Scientist: A helical tyrosine stands out at this site, with several side chains of the starting minibinder gathered around it. It belongs to our target, an enzyme of heme biosynthesis from Cytophagia.

The target sequence is: MNEARIDLLKKYIEEDPTDPFNYYGLACEYVQTKPEEALRIFKTLLKDYAEYLPTYYQTGQLLEAYELEDEALEVYAQGMILAKTQGNNKTFQELNSVHQNLLFEME

The starting binder is: VFKRSPESVSEIERKYAERFLDTVARRVASGLLDEEQLQIAMDIFADLHDEAVVREGRAYLERAIARAKRELQ

In silico complex, binder last:
């Protein structure tokens, strides 16, 4: 856990509470040490900033880590649709790869 | 403005990257951000974006600082 990075992100959230990057960065700092908090923030981002594409990959990865595989597949699929709409082929391919790998593992 | 790439940066991704960097730039221009805090902010930015976005973002930051200093005067 990097407290200096967390403190900076919390300050930036206070200054601009409408920038999803600050919430996303904070959740990423919590993934290893406070995964329930990270998931809560990611789910809020999916609800309030559905167009913020990076959330989908991270949320899916964390759901996989909790063995919530059906939810992870759904989040990856939603992210793939969004990536296509935004013309972000790189993110689409990354999401497709993790989506296909998870399907294979579940066979 | 980020340099156009056929594969990497959507308008929405660019919008939020620039928004974060504008916040950094305003704090630099107003003297509210020391060198260590600037490095921490840019390390976060670099860890969470692709290399192309980071490279273009560093150039954007320099222009944003200059713009913010002009607006303060």
């Amino acid at each position: 856990m990097n407290e200096a990075r967390i403190d900076l992100l919390k300050k930036y959230i206070e200054e601009d509470p409408t920038d999803p990057f600050n919430y996303y960065g904070l959740a990423c700092e919590y993934v290893q040490t406070k995964p329930e908090e990270a998931l809560r923030i990611f789910k809020t981002l999916l609800k309030d900033y559905a167009e913020y594409l990076p959330t989908y990959y991270q949320t899916g990865q964390l759901l996989e880590a909790y063995e919530l595989e059906d939810e992870a597949l759904e989040v990856y699929a939603q992210g793939m649709i969004l990536a296509k709409t935004q013309g972000n082929n790189k993110t689409f391919q990354e999401l497709n790869s993790v989506h296909q790998n998870l399907l294979f593992e579940m066979e | 403005v980020f340099k156009r790439s056929p594969e990497s940066v959507s308008e929405i991704e660019r919008k939020y990257a620039e928004r974060f960097l504008d916040t950094v730039a305003r704090r630099v221009a107003s003297g509210l951000l020391d060198e260590e805090q600037l490095q921490i902010a840019m390390d976060i930015f670099a860890d969470l974006h692709d290399e192309a976005v980071v490279r273009e973002g560093r150039a954007y930051l320099e222009r944003a600082i200059a713009r913010a200093k002009r607006e303060l005067q």

Colleague: The binder lays two helices against that surface. All the structures and binding changes here are computed, and none is confirmed by measurement. Each trial is compared with the template, meaning the best design so far.

Scientist: What happens on changing binder arginine 19 to asparagine?

Colleague: Arg19, on the first helix, forms a salt bridge with target Asp16, hydrogen bonds to Thr18 and rests against Asp19. The mutation is predicted to impair binding severely. No reliable pose emerges, but a short, neutral amide probably cannot replace arginine's reach and charge at this acidic loop.

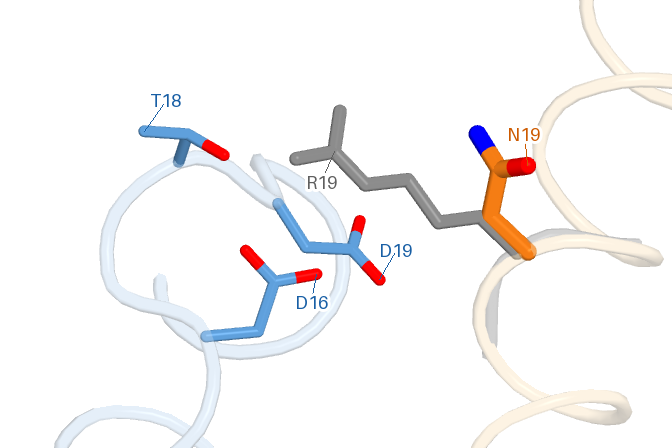
Binder arginine 19 (gray) to asparagine (orange), overlaid on the earlier pose, with target Asp16, Thr18 and Asp19 in blue. The close-ups each come from a single predicted structure, whose polar contacts are dashed; a bond that most other predictions lack is treated as absent in the text.

Scientist: And arginine 19 to lysine, with valine 24 to tryptophan?

Colleague: Arg19 holds that loop, while Val24, further along the helix, touches the prominent target tyrosine, Tyr12. Predicted binding is greatly reduced, and the binder's placement is uncertain. Lysine keeps the charge but lacks arginine's branched hydrogen-bonding group, and tryptophan may crowd Tyr12. Either could be responsible.

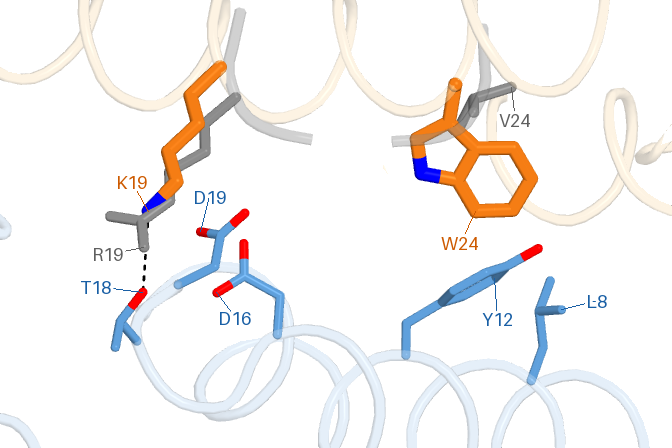
Arginine 19 to lysine and valine 24 to tryptophan, with target Tyr12, Asp16, Thr18 and Asp19.

Scientist: What about serine 10 to tyrosine, isoleucine 12 to histidine and isoleucine 44 to tryptophan?

Colleague: The binder's loop residue Ser10 grazes target Gln86, and its Ile12 meets Glu51 and Gln86. Ile44, on the second helix, nestles among target Arg5, Leu9 and Phe21. This variant is far inferior by the score and has no dependable pose. Tryptophan may be too large there, though its effect is not isolated.

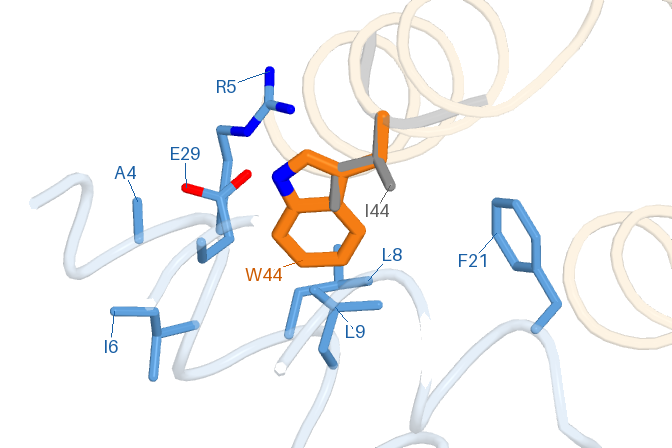
Isoleucine 44 to tryptophan, overlaid on the earlier pose, with target Arg5, Leu8, Leu9 and Phe21.

Scientist: How does isoleucine 40 to tyrosine fare?

Colleague: Ile40, on the second helix, lies against target Ala4, Arg5 and Leu8. The mutation is predicted to destabilize the complex. Tyrosine keeps Ala4 and Arg5 but loses Leu8, and contacts gained elsewhere do not compensate. A branched aliphatic side chain seems to fit beside that leucine better than a flat ring.

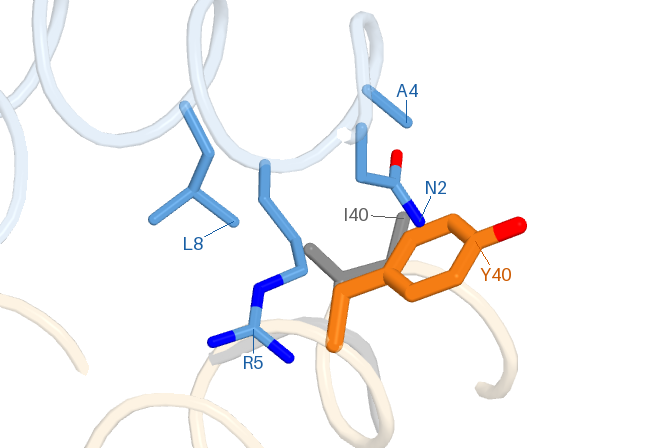
Isoleucine 40 to tyrosine, with target Ala4, Arg5 and Leu8.

Scientist: Suppose we change tyrosine 16 to phenylalanine and aspartate 43 to asparagine?

Colleague: Tyr16, on the first helix, touches target Pro20 and Tyr52 and hydrogen bonds to Glu51. Binder Asp43 only brushes target Arg5. Predicted binding is reduced. Phenylalanine preserves the packing but loses the hydrogen bond, while Asn43 stays marginal. The missing hydroxyl is a plausible cause, although removing a negative charge near Arg5 could contribute.

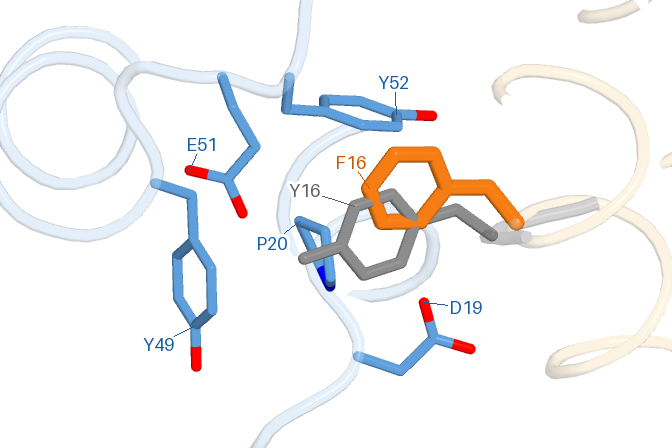
Tyrosine 16 to phenylalanine, with target Pro20, Glu51 and Tyr52.

Scientist: What of isoleucine 12 to lysine, isoleucine 40 to valine and histidine 49 to phenylalanine?

Colleague: Binder Ile12 contacts target Glu51 and Gln86, Ile40 covers the patch around Leu8, and the binder's loop residue His49 meets target Phe21. The combination is inferior by the score. Phe49 retains its partner, but Lys12 loses Glu51, and neither Val40 nor binder Ala41 reaches Leu8. Thinner packing there may be part of the cost.

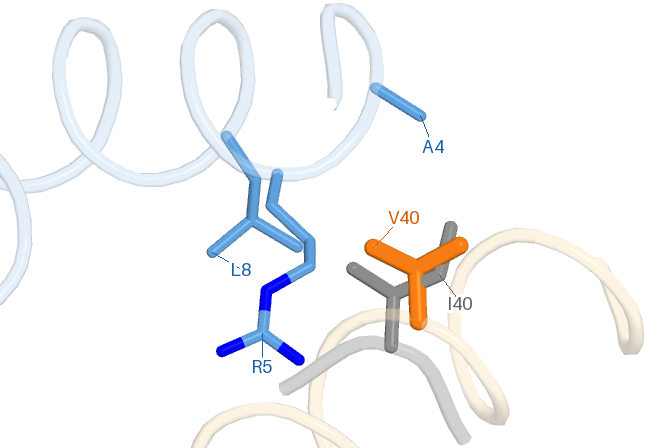
Isoleucine 40 to valine, with target Ala4, Arg5 and Leu8.

Scientist: And isoleucine 44 to alanine, alongside phenylalanine 45 to tryptophan?

Colleague: Binder Ile44 fills the space by target Arg5, Leu9 and Phe21, whereas its neighbor Phe45 hardly reaches Phe21. The pair is predicted to destabilize the complex greatly. Without a trustworthy pose, I can only suggest that alanine leaves a hydrophobic gap that a larger ring next door cannot fill.

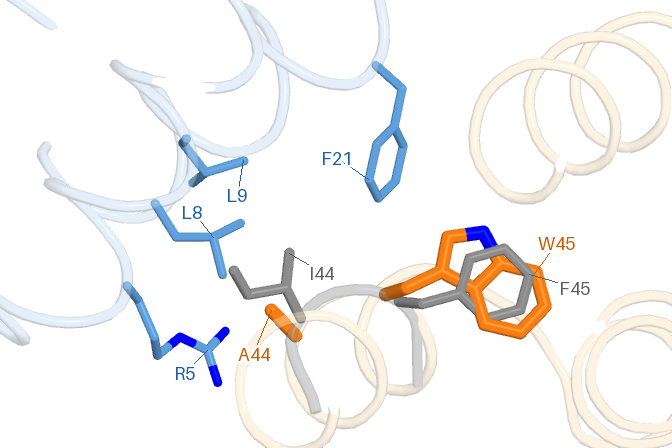
Isoleucine 44 to alanine and phenylalanine 45 to tryptophan, overlaid on the earlier pose, with target Arg5, Leu9 and Phe21.

Scientist: How about arginine 19 to asparagine, phenylalanine 20 to serine and valine 24 to lysine?

Colleague: Binder Arg19 engages the acidic loop, Phe20 spans target Tyr12 and Phe21, and Val24 also leans on that tyrosine. Predicted binding is sharply reduced, with no convincing placement. Asn19 alone already carries a large penalty, so this says little about the other mutations.

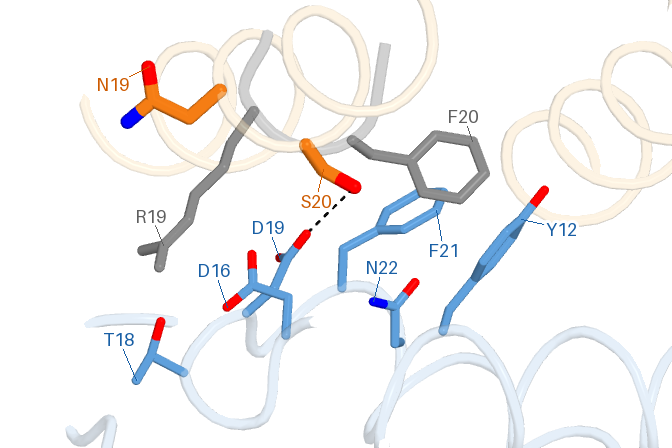
Phenylalanine 20 to serine and arginine 19 to asparagine, with target Tyr12, Asp16, Asp19 and Phe21.

Scientist: What does serine 10 to threonine do?

Colleague: Ser10 sits just before the binder's first helix, in faint contact with target Gln86. The mutation is predicted to improve binding greatly. Thr10 settles against target Asn88. Its extra methyl group may add packing or steady the loop, though so modest a contact hardly explains the size of the gain. This becomes the template.

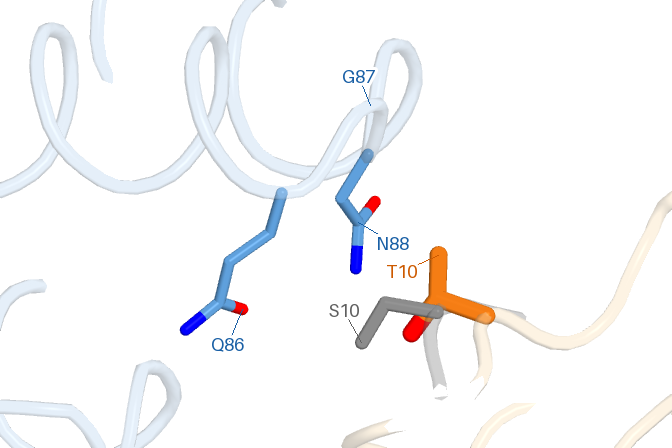
Serine 10 to threonine, with target Gln86, Gly87 and Asn88.

Scientist: What follows from arginine 27 to methionine, glutamine 37 to asparagine and aspartate 50 to asparagine?

Colleague: Binder Arg27 lies on target Tyr12 and pairs with Glu15, though near the positive Lys11. Gln37 skims target Leu8 and Lys11, and Asp50 pairs with target Lys90. The variant is far inferior by the score. Met27 still packs and Asn37 meets Leu8, but both salt bridges vanish, along with some second-helix packing. The lost charge pairs probably outweigh any relief from repulsion.

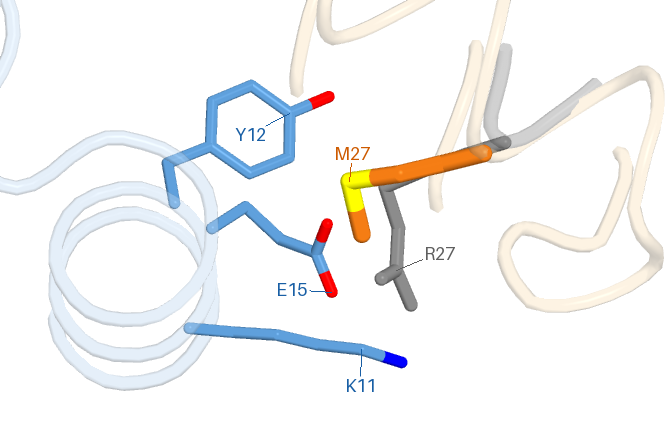
Arginine 27 to methionine, with target Lys11, Tyr12 and Glu15.

Scientist: And glutamate 13 to leucine, lysine 15 to glutamate and leucine 48 to aspartate?

Colleague: Glu13 hydrogen bonds to target Asn88, Lys15 pairs with target Glu51, and Leu48 rests on target Phe21, Tyr24 and Cys28. Together the mutations are predicted to impair binding severely. The pose is unresolved, but each has a possible cost: a missing hydrogen bond, an acid facing an acid, or a charge on a hydrophobic patch.

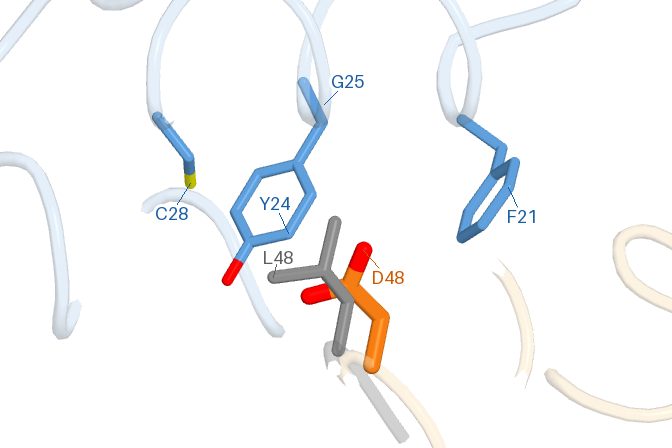
Leucine 48 to aspartate, with target Phe21, Tyr24 and Cys28.

Scientist: How does arginine 19 to histidine compare?

Colleague: In this template, Arg19 still engages target Asp16, Thr18 and Asp19. Predicted binding is greatly reduced. Histidine hydrogen bonds to Asp16 and touches Asp19, but gives up the salt bridge and Thr18. Like asparagine, it is short and largely neutral, which suggests that the loop prefers a long, positive donor.

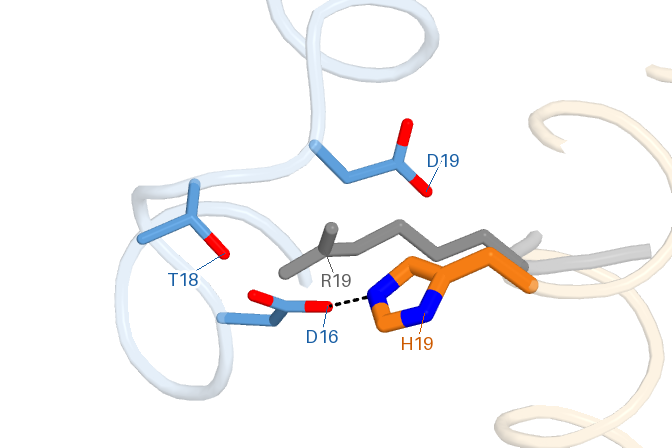
Arginine 19 to histidine, with target Asp16, Thr18 and Asp19.

Scientist: What about isoleucine 44 to aspartate?

Colleague: Ile44 sits against target Arg5, Leu9 and Phe21. The mutation is predicted to destabilize the complex severely, and no credible pose results. Despite the nearby arginine, burying a carboxylate here is probably costly. With the alanine and tryptophan variants, this points toward a medium-sized hydrophobic residue.

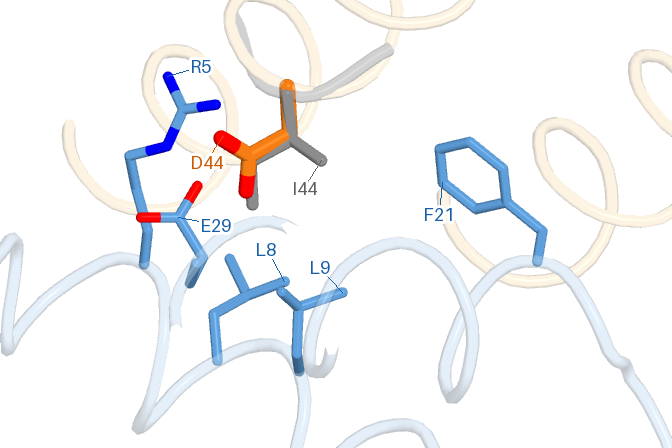
Isoleucine 44 to aspartate, overlaid on the earlier pose, with target Arg5, Leu9 and Phe21.

Scientist: Suppose we change isoleucine 12 to threonine and glutamine 37 to glutamate?

Colleague: Ile12 now touches target Gln86, while Gln37, on the second helix, scarcely meets target Leu8 and Lys11. The pair is superior by the score. Thr12 keeps Gln86, and Glu37 forms a salt bridge with target Lys11 and a hydrogen bond to Tyr12. Binder Thr23 and Arg26 also gain contact with target Glu15. Better charge matching is a likely reason, but neither mutation is tried alone. Both enter the template.

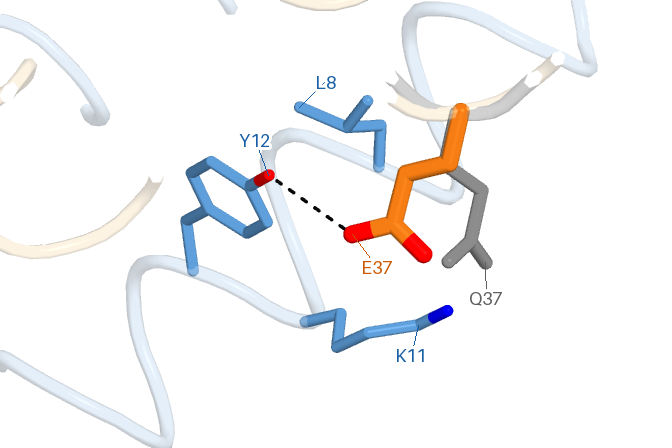
Glutamine 37 to glutamate, with target Leu8, Lys11 and Tyr12.

Scientist: And phenylalanine 20 to tyrosine, with arginine 27 to methionine?

Colleague: Phe20 contacts target Tyr12 and Phe21, and Arg27 lies along target Tyr12 while pairing with Glu15. These mutations are predicted to impair binding greatly. Tyr20 keeps the aromatic contacts, but Met27 cannot form the salt bridge, and binder Thr23 and Glu37 disengage from Tyr12. Met27 again accompanies a large loss, hinting that the charge matters, although the added hydroxyl could also interfere.

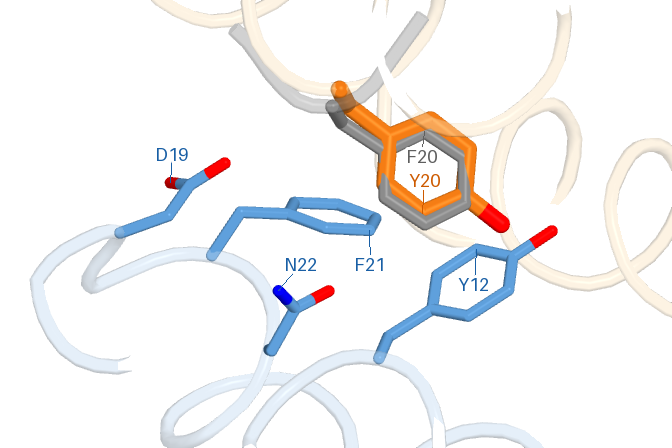
Phenylalanine 20 to tyrosine, with target Tyr12, Asp19 and Phe21.

Scientist: What of leucine 32 to lysine, leucine 33 to aspartate and alanine 41 to leucine?

Colleague: In the binder's connecting loop, Leu32 has no lasting target contact and Leu33 just grazes target Tyr12. Ala41, on the second helix, touches target Leu8. The set is predicted to stabilize the complex. Lys32 brushes target Glu15, Asp33 hydrogen bonds to Tyr12, and Leu41 reaches both Leu8 and Tyr12. Giving the tyrosine a polar partner and more hydrophobic cover may explain the gain, but the credit cannot be divided. All three join the template.

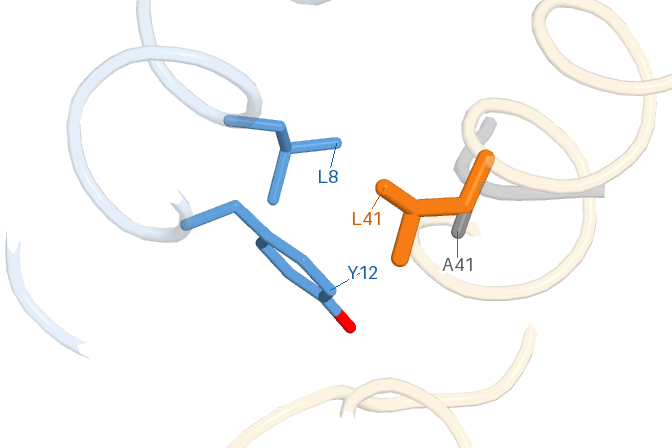
Alanine 41 to leucine, with target Leu8 and Tyr12.

Scientist: How does leucine 48 to methionine fare?

Colleague: Leu48 ends the second helix against target Phe21, Tyr24 and Cys28. Predicted binding is essentially unchanged. Methionine keeps those partners and adds Gly25, so either hydrophobic side chain seems adequate. The template retains leucine.

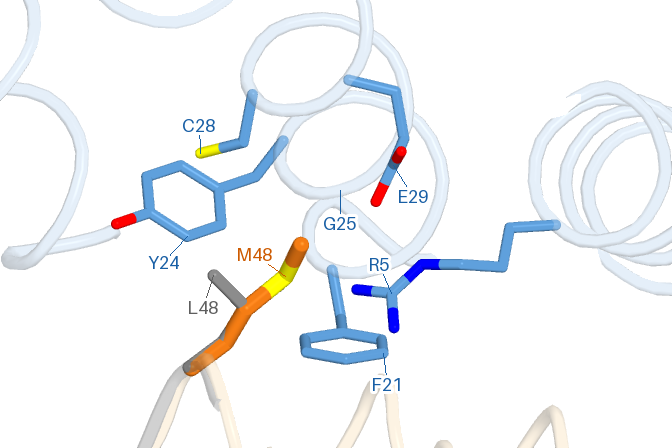
Leucine 48 to methionine, with target Phe21, Tyr24, Gly25 and Cys28.

Scientist: And arginine 4 to valine?

Colleague: Arg4, in the binder's opening loop, makes no persistent contact with the target. The variant is about level by the score. Valine also stays clear of the interface, which probably explains the indifference, and arginine remains.

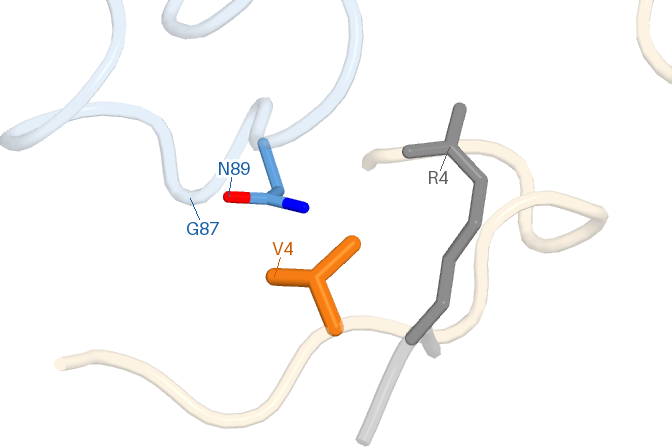
Arginine 4 to valine, with the old binder overlaid on the new pose and target Gly87 and Asn89 drawn.

Scientist: Which design is best overall?

Colleague: It carries serine 10 to threonine, isoleucine 12 to threonine, leucine 32 to lysine, leucine 33 to aspartate, glutamine 37 to glutamate and alanine 41 to leucine. Predicted binding is greatly improved over the start, and the interface is modelled with confidence.

Its sequence is: VFKRSPESVTETERKYAERFLDTVARRVASGKDDEEELQILMDIFADLHDEAVVREGRAYLERAIARAKRELQ

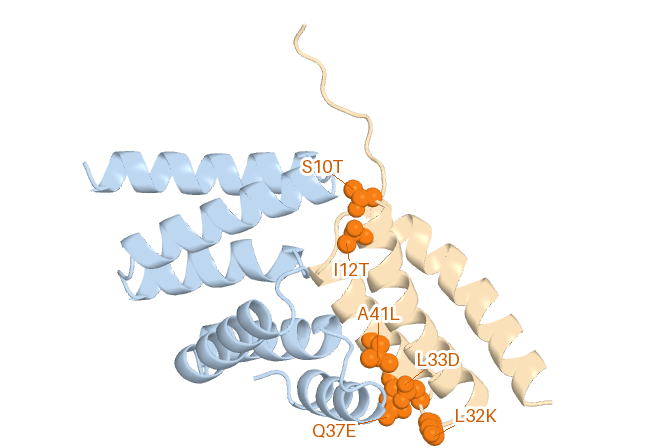
The final complex, with the target pale blue, the binder pale orange and side chains that differ from the start as orange spheres.

Scientist: So what does this target want from a binder?

Colleague: The predictions favor a hydrophobic center of well-fitted side chains: binder Ile40, Leu41 and Ile44 over target Leu8 and Leu9, leucine or methionine at position 48 by target Phe21, and binder Phe20 and Val24 against target Tyr12.

Around that center, they favor Arg19 at the target's acidic loop and Thr10 beside target Asn88, both supported by single mutations. Combined trials more tentatively favor Tyr16 toward target Glu51, Arg27 toward target Glu15, Asp50 toward target Lys90, and acids at positions 33 and 37, although Glu37 ends up simply packing against target Leu8.

They argue against shortening or neutralizing Arg19, putting charges on the hydrophobic patch, and moving to much larger or smaller side chains at positions 40 and 44.